# A nanobody against an acyl carrier protein

A leucine on a helix of the target offered a greasy foothold, with serines, a histidine and a glutamate along the same stretch. The target was an acyl carrier protein from a Gemmatimonadales bacterium, possibly a single domain of it, and the binder was a nanobody (VHH). All structures and outcomes here were computed, not measured, so the predicted effects on binding may be mistaken.

Target sequence: MGDESRISSRVRQLLAQVLDVPPDSIGPGFSADSTGGWTSLNHLMLVSQLESEFEVVFSNQEIGELTSFTAIIEALGRRLDAGT

Starting nanobody: DVQLVESGGGVVQPGGSLRLSCVASGYTSSFFEVGWYRQAPGKEREKVAHITDGGKTYYADSAKGRFTISRDESKNTVYLQMNSLRPEDTAAYYCRALGIESPSSYWGQGTLVTVSS

Predicted complex (target, then binder):
Amino acid sequence: MGDESRISSRVRQLLAQVLDVPPDSIGPGFSADSTGGWTSLNHLMLVSQLESEFEVVFSNQEIGELTSFTAIIEALGRRLDAGT
Amino acid sequence: DVQLVESGGGVVQPGGSLRLSCVASGYTSSFFEVGWYRQAPGKEREKVAHITDGGKTYYADSAKGRFTISRDESKNTVYLQMNSLRPEDTAAYYCRALGIESPSSYWGQGTLVTVSS
């Protein structure tokens, strides 16, 4: 129970890698609307890497909703909790 | 309309091989990624392998060394060669394509693979 979960930390790393931004710039308000590098291609790359990293499969609706740091964490929480 | 059609499933003994095909039609640009997924009875769907439009591949640990994903762009077809099959590989196998146009993903109807002695 630190300030950041393992899920949150790993998502931050993936976002930083895919979007080529500093990890420190990724906080609760970070979203496709707040950054210029979240292109459609980078979005699909992010989705693919999230699925591989966390061993989940997102629905079409979820793919369209994975547009912020917090939305991604919430979606992963639902998928990982449902799987366990 | 975009369609993905899987084929090549069947019943095979342990240690056997199958080659699955996923044929895409109705999409005017290349897909970012095409992957094979499977769902065994009572389990959630899981990724088996994917290949990107640049040819980069990914394999789940359960598939590494036994399965090979490949693409023939001239036929809009992605293959999954499955060797050394085991009973735990029994599942419905699905093809999914990711693309930048809406909707972002498309699924086929699936092809059944049964591995039993």
């Amino acid at each position: 129970m630190g300030d950041e979960s393992r899920i949150s930390s790993r998502v931050r790393q993936l976002l930083a890698q895919v979007l080529d931004v500093p990890p420190d710039s990724i906080g609760p308000g970070f979203s496709a609307d707040s950054t210029g590098g979240w292109t459609s291609l980078n979005h699909l790359m992010l989705v693919s890497q999230l699925e591989s990293e966390f061993e989940v499969v997102f629905s079409n609706q979820e793919i369209g909703e994975l547009t912020s740091f917090t939305a991604i964490i919430e979606a992963l929480g639902r998928r990982l909790d449902a799987g366990t | 309309d975009v369609q993905l059609v899987e084929s090549g499933g069947g019943v095979v003994q342990p240690g056997g091989s199958l080659r699955l095909s996923c044929v895409a039609s109705g999409y005017t640009s290349s897909f970012f990624e095409v992957g094979w997924y499977r769902q065994a009875p009572g389990k959630e769907r899981e990724k088996v392998a994917h290949i990107t439009d640049g040819g980069k591949t990914y394999y789940a640990d359960s598939a590494k060394g036994r399965f090979t994903i490949s693409r023939d762009e001239s036929k809009n077809t992605v293959y999954l060669q499955m060797n050394s099959l085991r009973p735990e590989d029994t599942a419905a196998y699905y093809c999914r394509a990711l693309g930048i146009e809406s909707p972002s993903s498309y699924w086929g109807q699936g092809t059944l693979v049964t591995v039993s002695s």

Numbering runs sequentially along each chain and follows no antibody scheme. The leucine was the target's Leu44. In the starting model, the binder's Phe32 in CDR1 rested on it and on Leu41 and Met45, while Ile100 in CDR3 lay against target Ser40 and Leu44. Binder Glu33, Lys47 and Ser105 formed hydrogen bonds to target Ser48, Ser52 and Asn60, respectively, and binder Arg96 made a salt bridge with target Glu51. The binder's Tyr58 leaned on target Ser52, and its framework residues Tyr37 and Trp107 covered target Val57.

Each round was compared with the baseline, the best design up to that point.

## Round 1: H50I

H50I, in CDR2, left predicted binding about the same. The binder's histidine had only grazed target Ser48 and Ser52, and the isoleucine grazed just Ser48. Elsewhere, binder Arg96 gained a hydrogen bond to the backbone of target Phe58, without evident benefit. Neither side chain at position 50 seemed to contribute much, and the baseline stood.

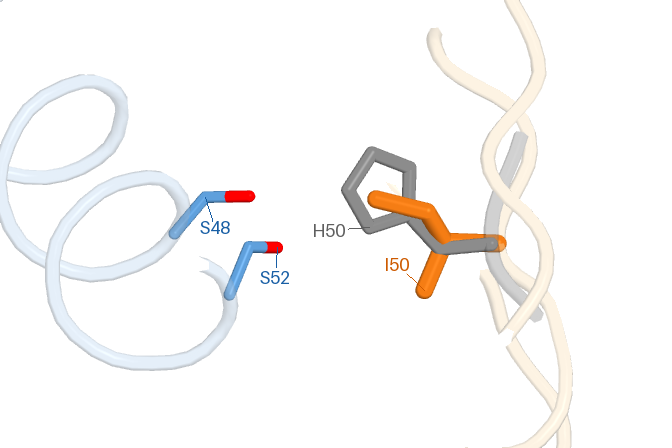
H50I near target Ser48 and Ser52, with the old side chain in gray, the new one in orange and target residues in blue. The close-ups each come from a single predicted structure, whose polar contacts are dashed; a bond that most other predictions lack is treated as absent in the text.

## Round 2: P103V

With P103V, in CDR3, predicted binding was stronger. Proline had made only a glancing contact with target Asn60, whereas valine settled against His43 and Leu44, although binder Ile100 lost its packing against Ser40. Valine probably helped by covering nonpolar surface on the helix, and removing the proline ring may also have let the loop adjust. Val103 entered the baseline.

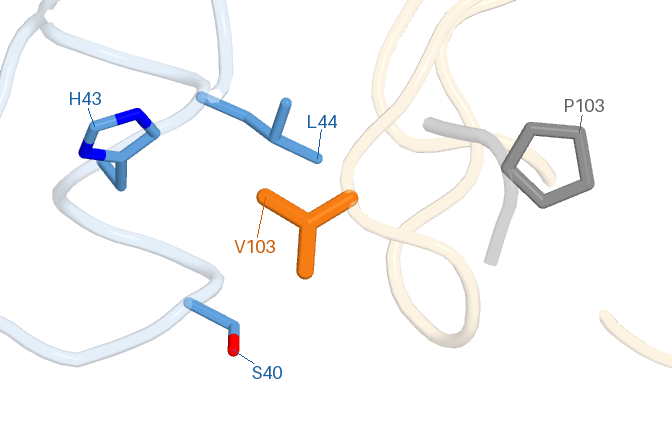
P103V with target Ser40, His43 and Leu44, the old binder overlaid on the new pose.

## Round 3: E33K and I100L

E33K in CDR1 together with I100L in CDR3 was predicted to be severely damaging. In the baseline, binder Glu33 hydrogen-bonded to target Ser48, and Ile100 lay on Leu44. The variant could not be placed reliably on the target, so its contacts were unknown. Glu33 sat near the like charge of target Glu51, which might make lysine look attractive, but lysine cannot accept a hydrogen bond as glutamate does. This round alone could not apportion the loss, and both mutations were dropped.

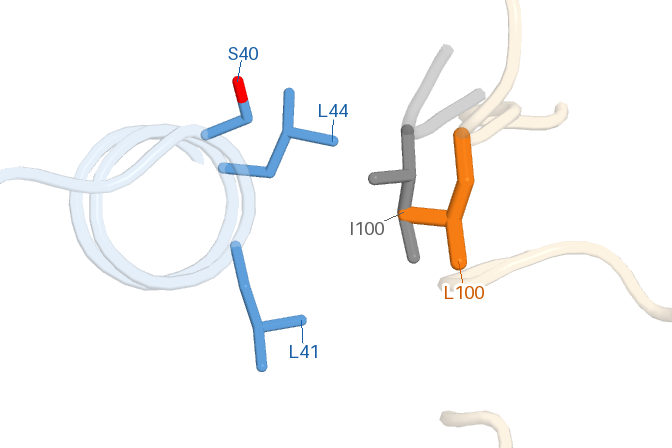
I100L with target Ser40, Leu41 and Leu44, the variant overlaid on the earlier design's pose.

## Round 4: I100L

On its own, I100L came out behind in the prediction. The binder's leucine kept the contact with target Leu44 and also reached Leu41, so the contacts did not explain the loss. Isoleucine branches closer to the backbone and may have held the loop in a better shape. The setback was smaller than in round 3, suggesting that E33K had added harm there. Ile100 stayed.

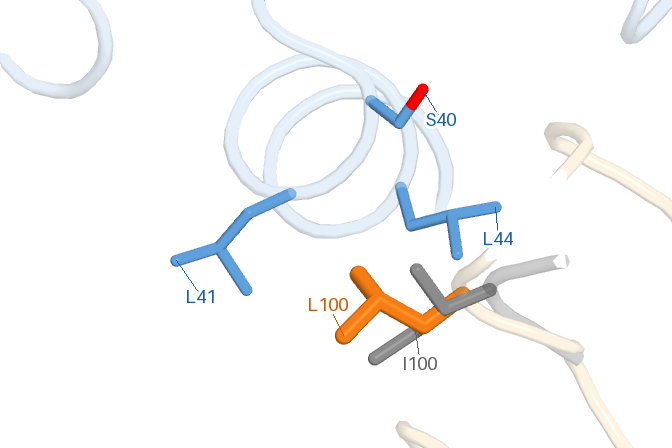
I100L beside target Ser40, Leu41 and Leu44.

## Round 5: E33L and Y58Q

Combining E33L in CDR1 with Y58Q in CDR2 made the nanobody far less likely to bind, by the model. Leucine could not keep Glu33's hydrogen bond and merely brushed target Ser48. At binder position 58, glutamine exchanged the tyrosine's packing on target Ser52 for a hydrogen bond to it. Either change could have been costly, but relieving the like-charge pairing with Glu51 was evidently not enough to offset the loss. Neither was kept.

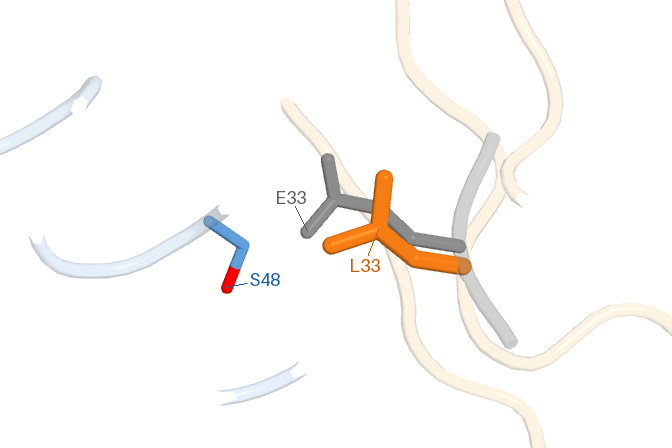
E33L beside target Ser48.

## Round 6: S105A

The CDR3 mutation S105A was predicted to be advantageous. The binder's serine had bonded to target Asn60 through both backbone and side chain, and alanine retained only the backbone hydrogen bond. A hydroxyl must shed water to enter an interface, and this one may not have repaid that cost. A small methyl group apparently suited the space better, and Ala105 joined the baseline.

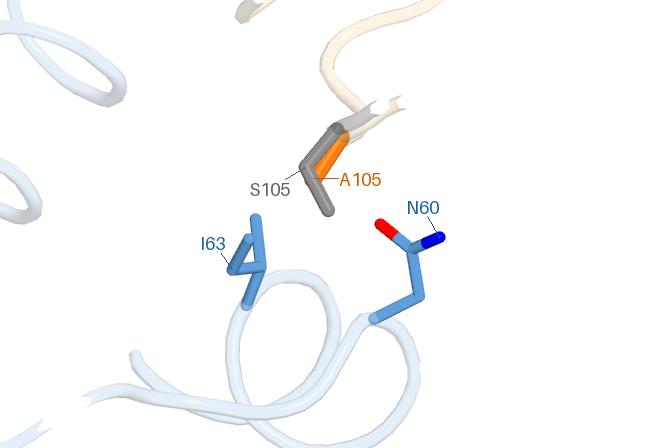
S105A with target Asn60 and Ile63.

## Round 7: V103G and A105S

The pair V103G and A105S, both in CDR3, fell far behind in the prediction. Valine had nestled against target Ser40, His43 and Leu44, while glycine only skimmed His43, Leu44 and Ile63. The restored serine hydrogen-bonded to Asn60, but the backbone bond was gone. Round 6 had already favored alanine over serine, and glycine plausibly added to the loss by removing packing and loosening the loop. The baseline was unchanged.

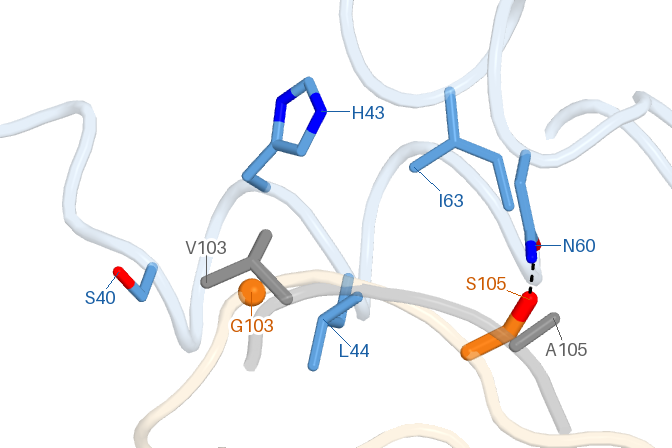
V103G and A105S with target Ser40, His43, Leu44, Asn60 and Ile63.

## Round 8: S104L

S104L, in CDR3, was predicted to be tolerated, with no real gain. Serine had lightly touched target Leu44 and Asn60. Leucine pressed against Asn60, while neighboring binder Val103 lost its packing on His43. The two changes may have cancelled, or covering a polar asparagine may simply have been worth little. Ser104 remained.

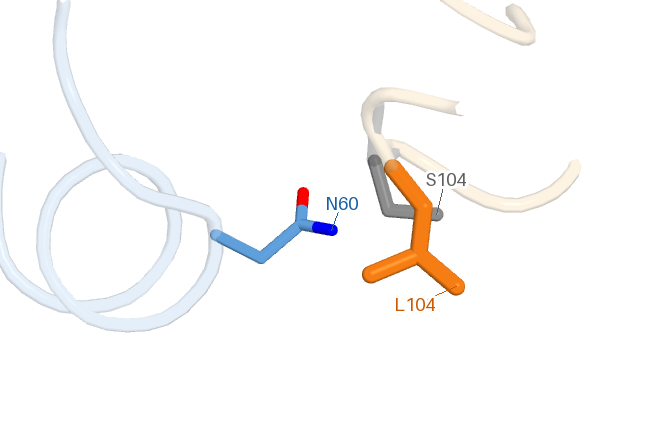
S104L beside target Asn60.

## Round 9: G99T

Predicted binding was essentially unchanged by G99T in CDR3. Like the glycine before it, the binder's threonine had only a faint contact with target Leu44. The loop seemed to have room for a side chain here, but threonine found no new partner and was not adopted.

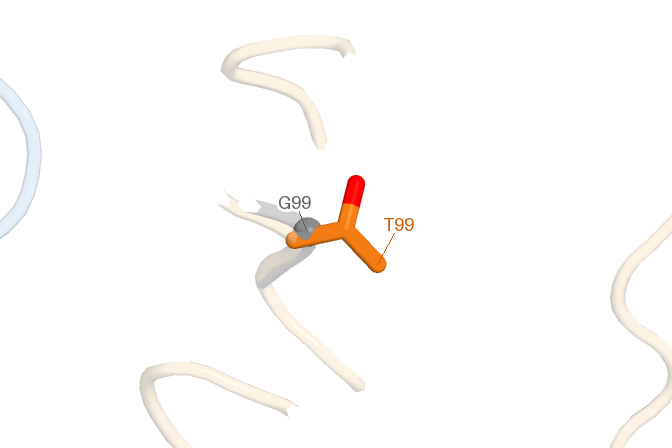
G99T, with no target residue near enough to be drawn.

## Round 10: G99N

G99N was predicted to be harmless but no improvement. Asparagine kept the same marginal contact with target Leu44 and made no hydrogen bond to the target. A polar group apparently had little to do at this binder position, so Gly99 stayed in the baseline.

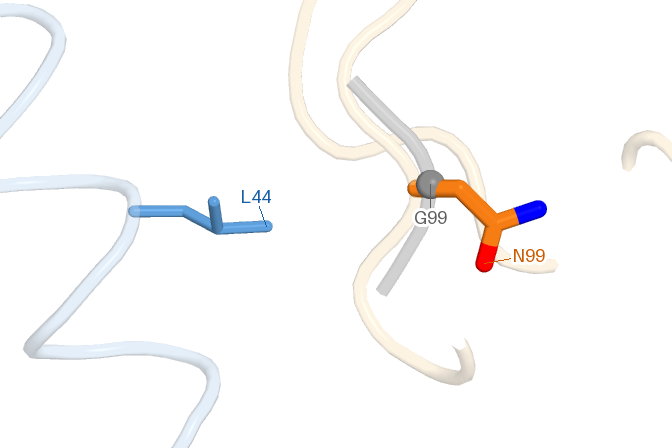
G99N near target Leu44.

## Round 11: I100M

I100M weakened predicted binding. In this baseline, the binder's Ile100 only brushed target Ser40 and Leu44, and methionine did likewise. Farther off, binder Trp107 gained a hydrogen bond to Asn60, and binder Lys47 lost its bond to Ser52. Methionine, like leucine, lacks isoleucine's branch next to the backbone, which again hinted that shape mattered more here than greasiness alone. Isoleucine was retained.

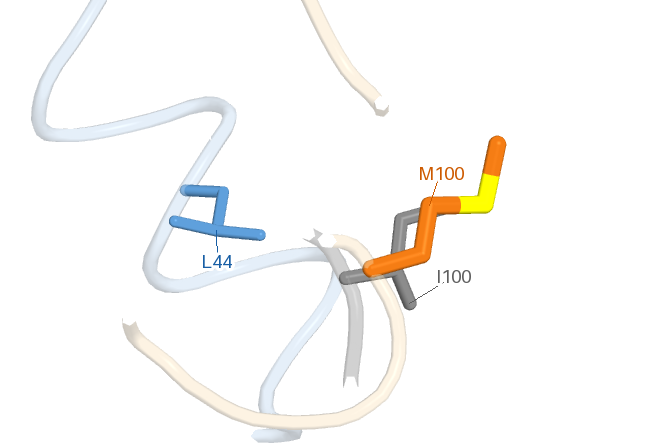
I100M near target Leu44.

## Round 12: R96S

R96S, in CDR3, was predicted to be very harmful. The binder's arginine had formed a salt bridge with target Glu51, and without it the model found no trustworthy arrangement of the complex. Serine is short and uncharged, so the likely cause was the loss of a long, positive anchor. Arg96 was kept.

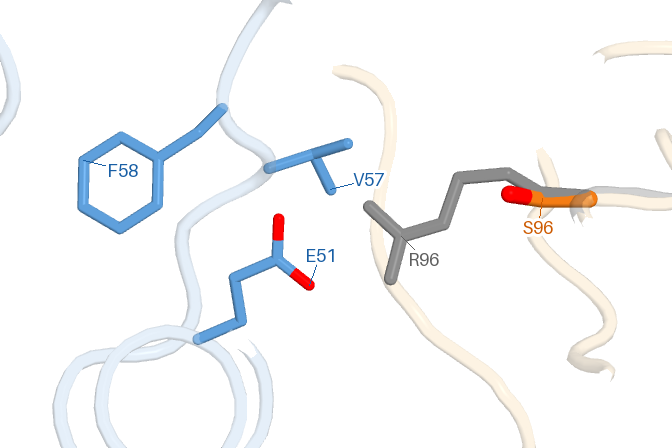
R96S with target Glu51, Val57 and Phe58, the variant overlaid on the earlier design's pose.

## Round 13: A105Q

After A105Q, predicted binding was much weaker. The binder's glutamine hydrogen-bonded to target Asn60 and lay against Asn60 and Ile63, but alanine's backbone hydrogen bond disappeared. The larger side chain may have pushed the main chain out of position. As with serine, a side-chain bond to Asn60 did not bring a better prediction, and Ala105 stayed.

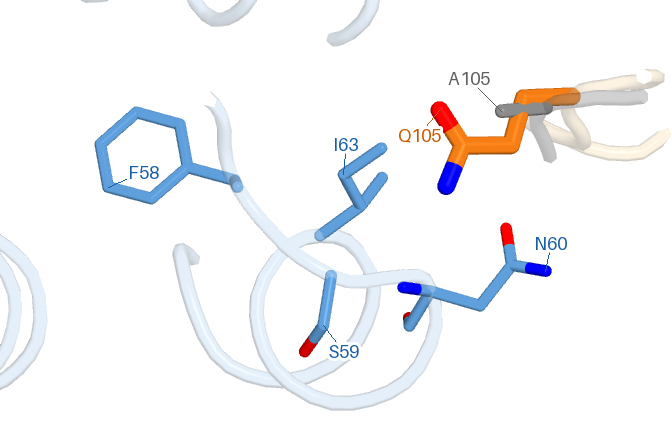
A105Q among target Phe58, Ser59, Asn60 and Ile63.

## Round 14: L98T

The model rated the CDR3 mutation L98T far less likely to bind. The binder's Leu98 had sat snugly against target Leu44, which the shorter, more polar threonine scarcely reached. The size of the loss suggested that this leucine pair was central to the hydrophobic interface. The mutation was discarded.

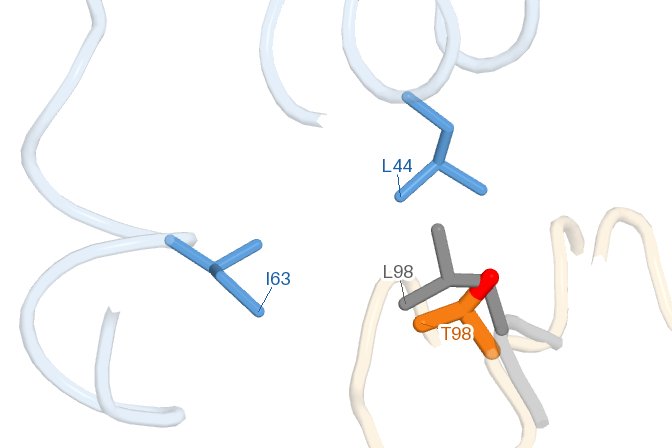
L98T with target Leu44 and Ile63.

## Round 15: F31I and G99V

F31I in CDR1 and G99V in CDR3 together came out ahead in the prediction. Neither side chain at binder position 31 made a lasting contact with the target, and Val99 touched target Leu44 as faintly as glycine had. The contacts therefore offered no explanation. An effect on loop shape was possible, though the similarly branched threonine had brought no gain at position 99. Neither mutation could be credited alone, and both entered the baseline.

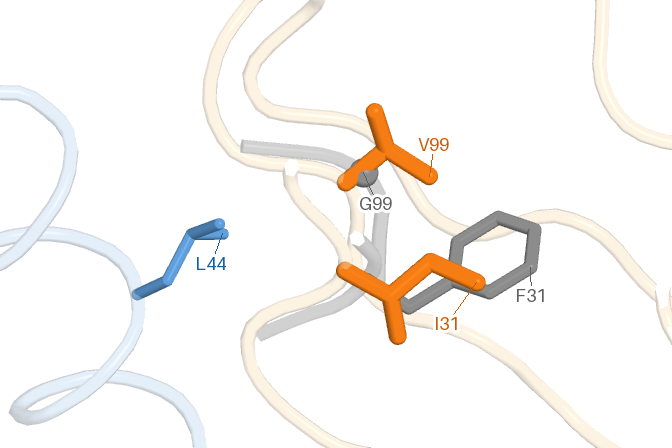
G99V and F31I, with target Leu44.

## Round 16: S104Q

S104Q made no appreciable difference to predicted binding. Where the binder's serine had grazed target Leu44 and Asn60, glutamine rested against Asn60. Leucine had done the same, so extra contact from this position seemed to matter little, whether polar or nonpolar. Ser104 was retained.

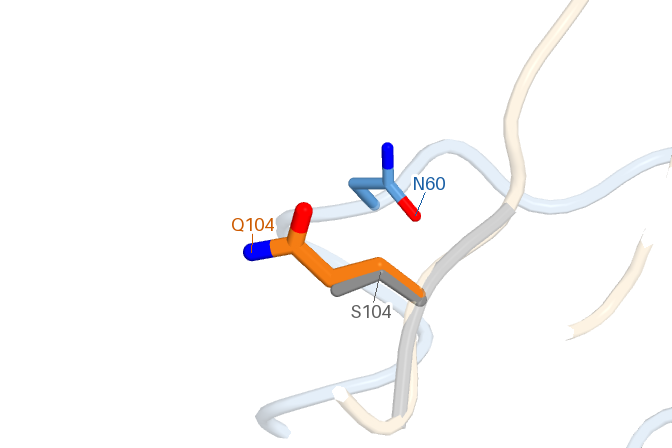
S104Q beside target Asn60.

## The resulting design

The best design came from round 15 and carried F31I, G99V, P103V and S105A. Its predicted binding was far stronger than that of the starting nanobody, and the model was confident in its interface.

Final nanobody: DVQLVESGGGVVQPGGSLRLSCVASGYTSSIFEVGWYRQAPGKEREKVAHITDGGKTYYADSAKGRFTISRDESKNTVYLQMNSLRPEDTAAYYCRALVIESVSAYWGQGTLVTVSS

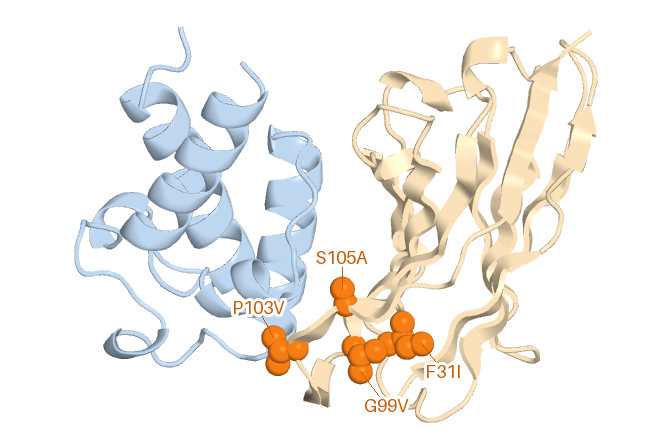
The whole final complex, with the target in pale blue, the binder in pale orange and side chains that differ from the start as orange spheres.

## What this target wants from a binder

The predictions favored nonpolar cover for the helix around target Leu44. Binder Leu98 lay on Leu44, Val103 on His43 and Leu44, Ile100 on Leu41, and Phe32 on Leu41, Leu44 and Met45. Fit mattered, since threonine at 98 and leucine or methionine at 100 all weakened predicted binding.

They also favored a long, positive side chain at binder position 96 to pair with target Glu51, and a small nonpolar one at 105, with its backbone bonded to Asn60. Keeping Glu33 opposite target Ser48 and Tyr58 opposite Ser52 looked prudent, although neither was changed alone. Phe32 went untested, as did Tyr37 and Trp107 on target Val57, and Lys47, which ended up engaging both Glu51 and Ser52. Binder Asp61 sat near the like charge of target Glu55, with unknown effect.

Binder positions 50, 99 and 104 tolerated the single substitutions tried. The changes to avoid, by the model, were removing the Arg96 charge, shrinking the hydrophobic side chains around Leu44, and enlarging position 105 for extra contacts at the expense of its backbone hydrogen bond.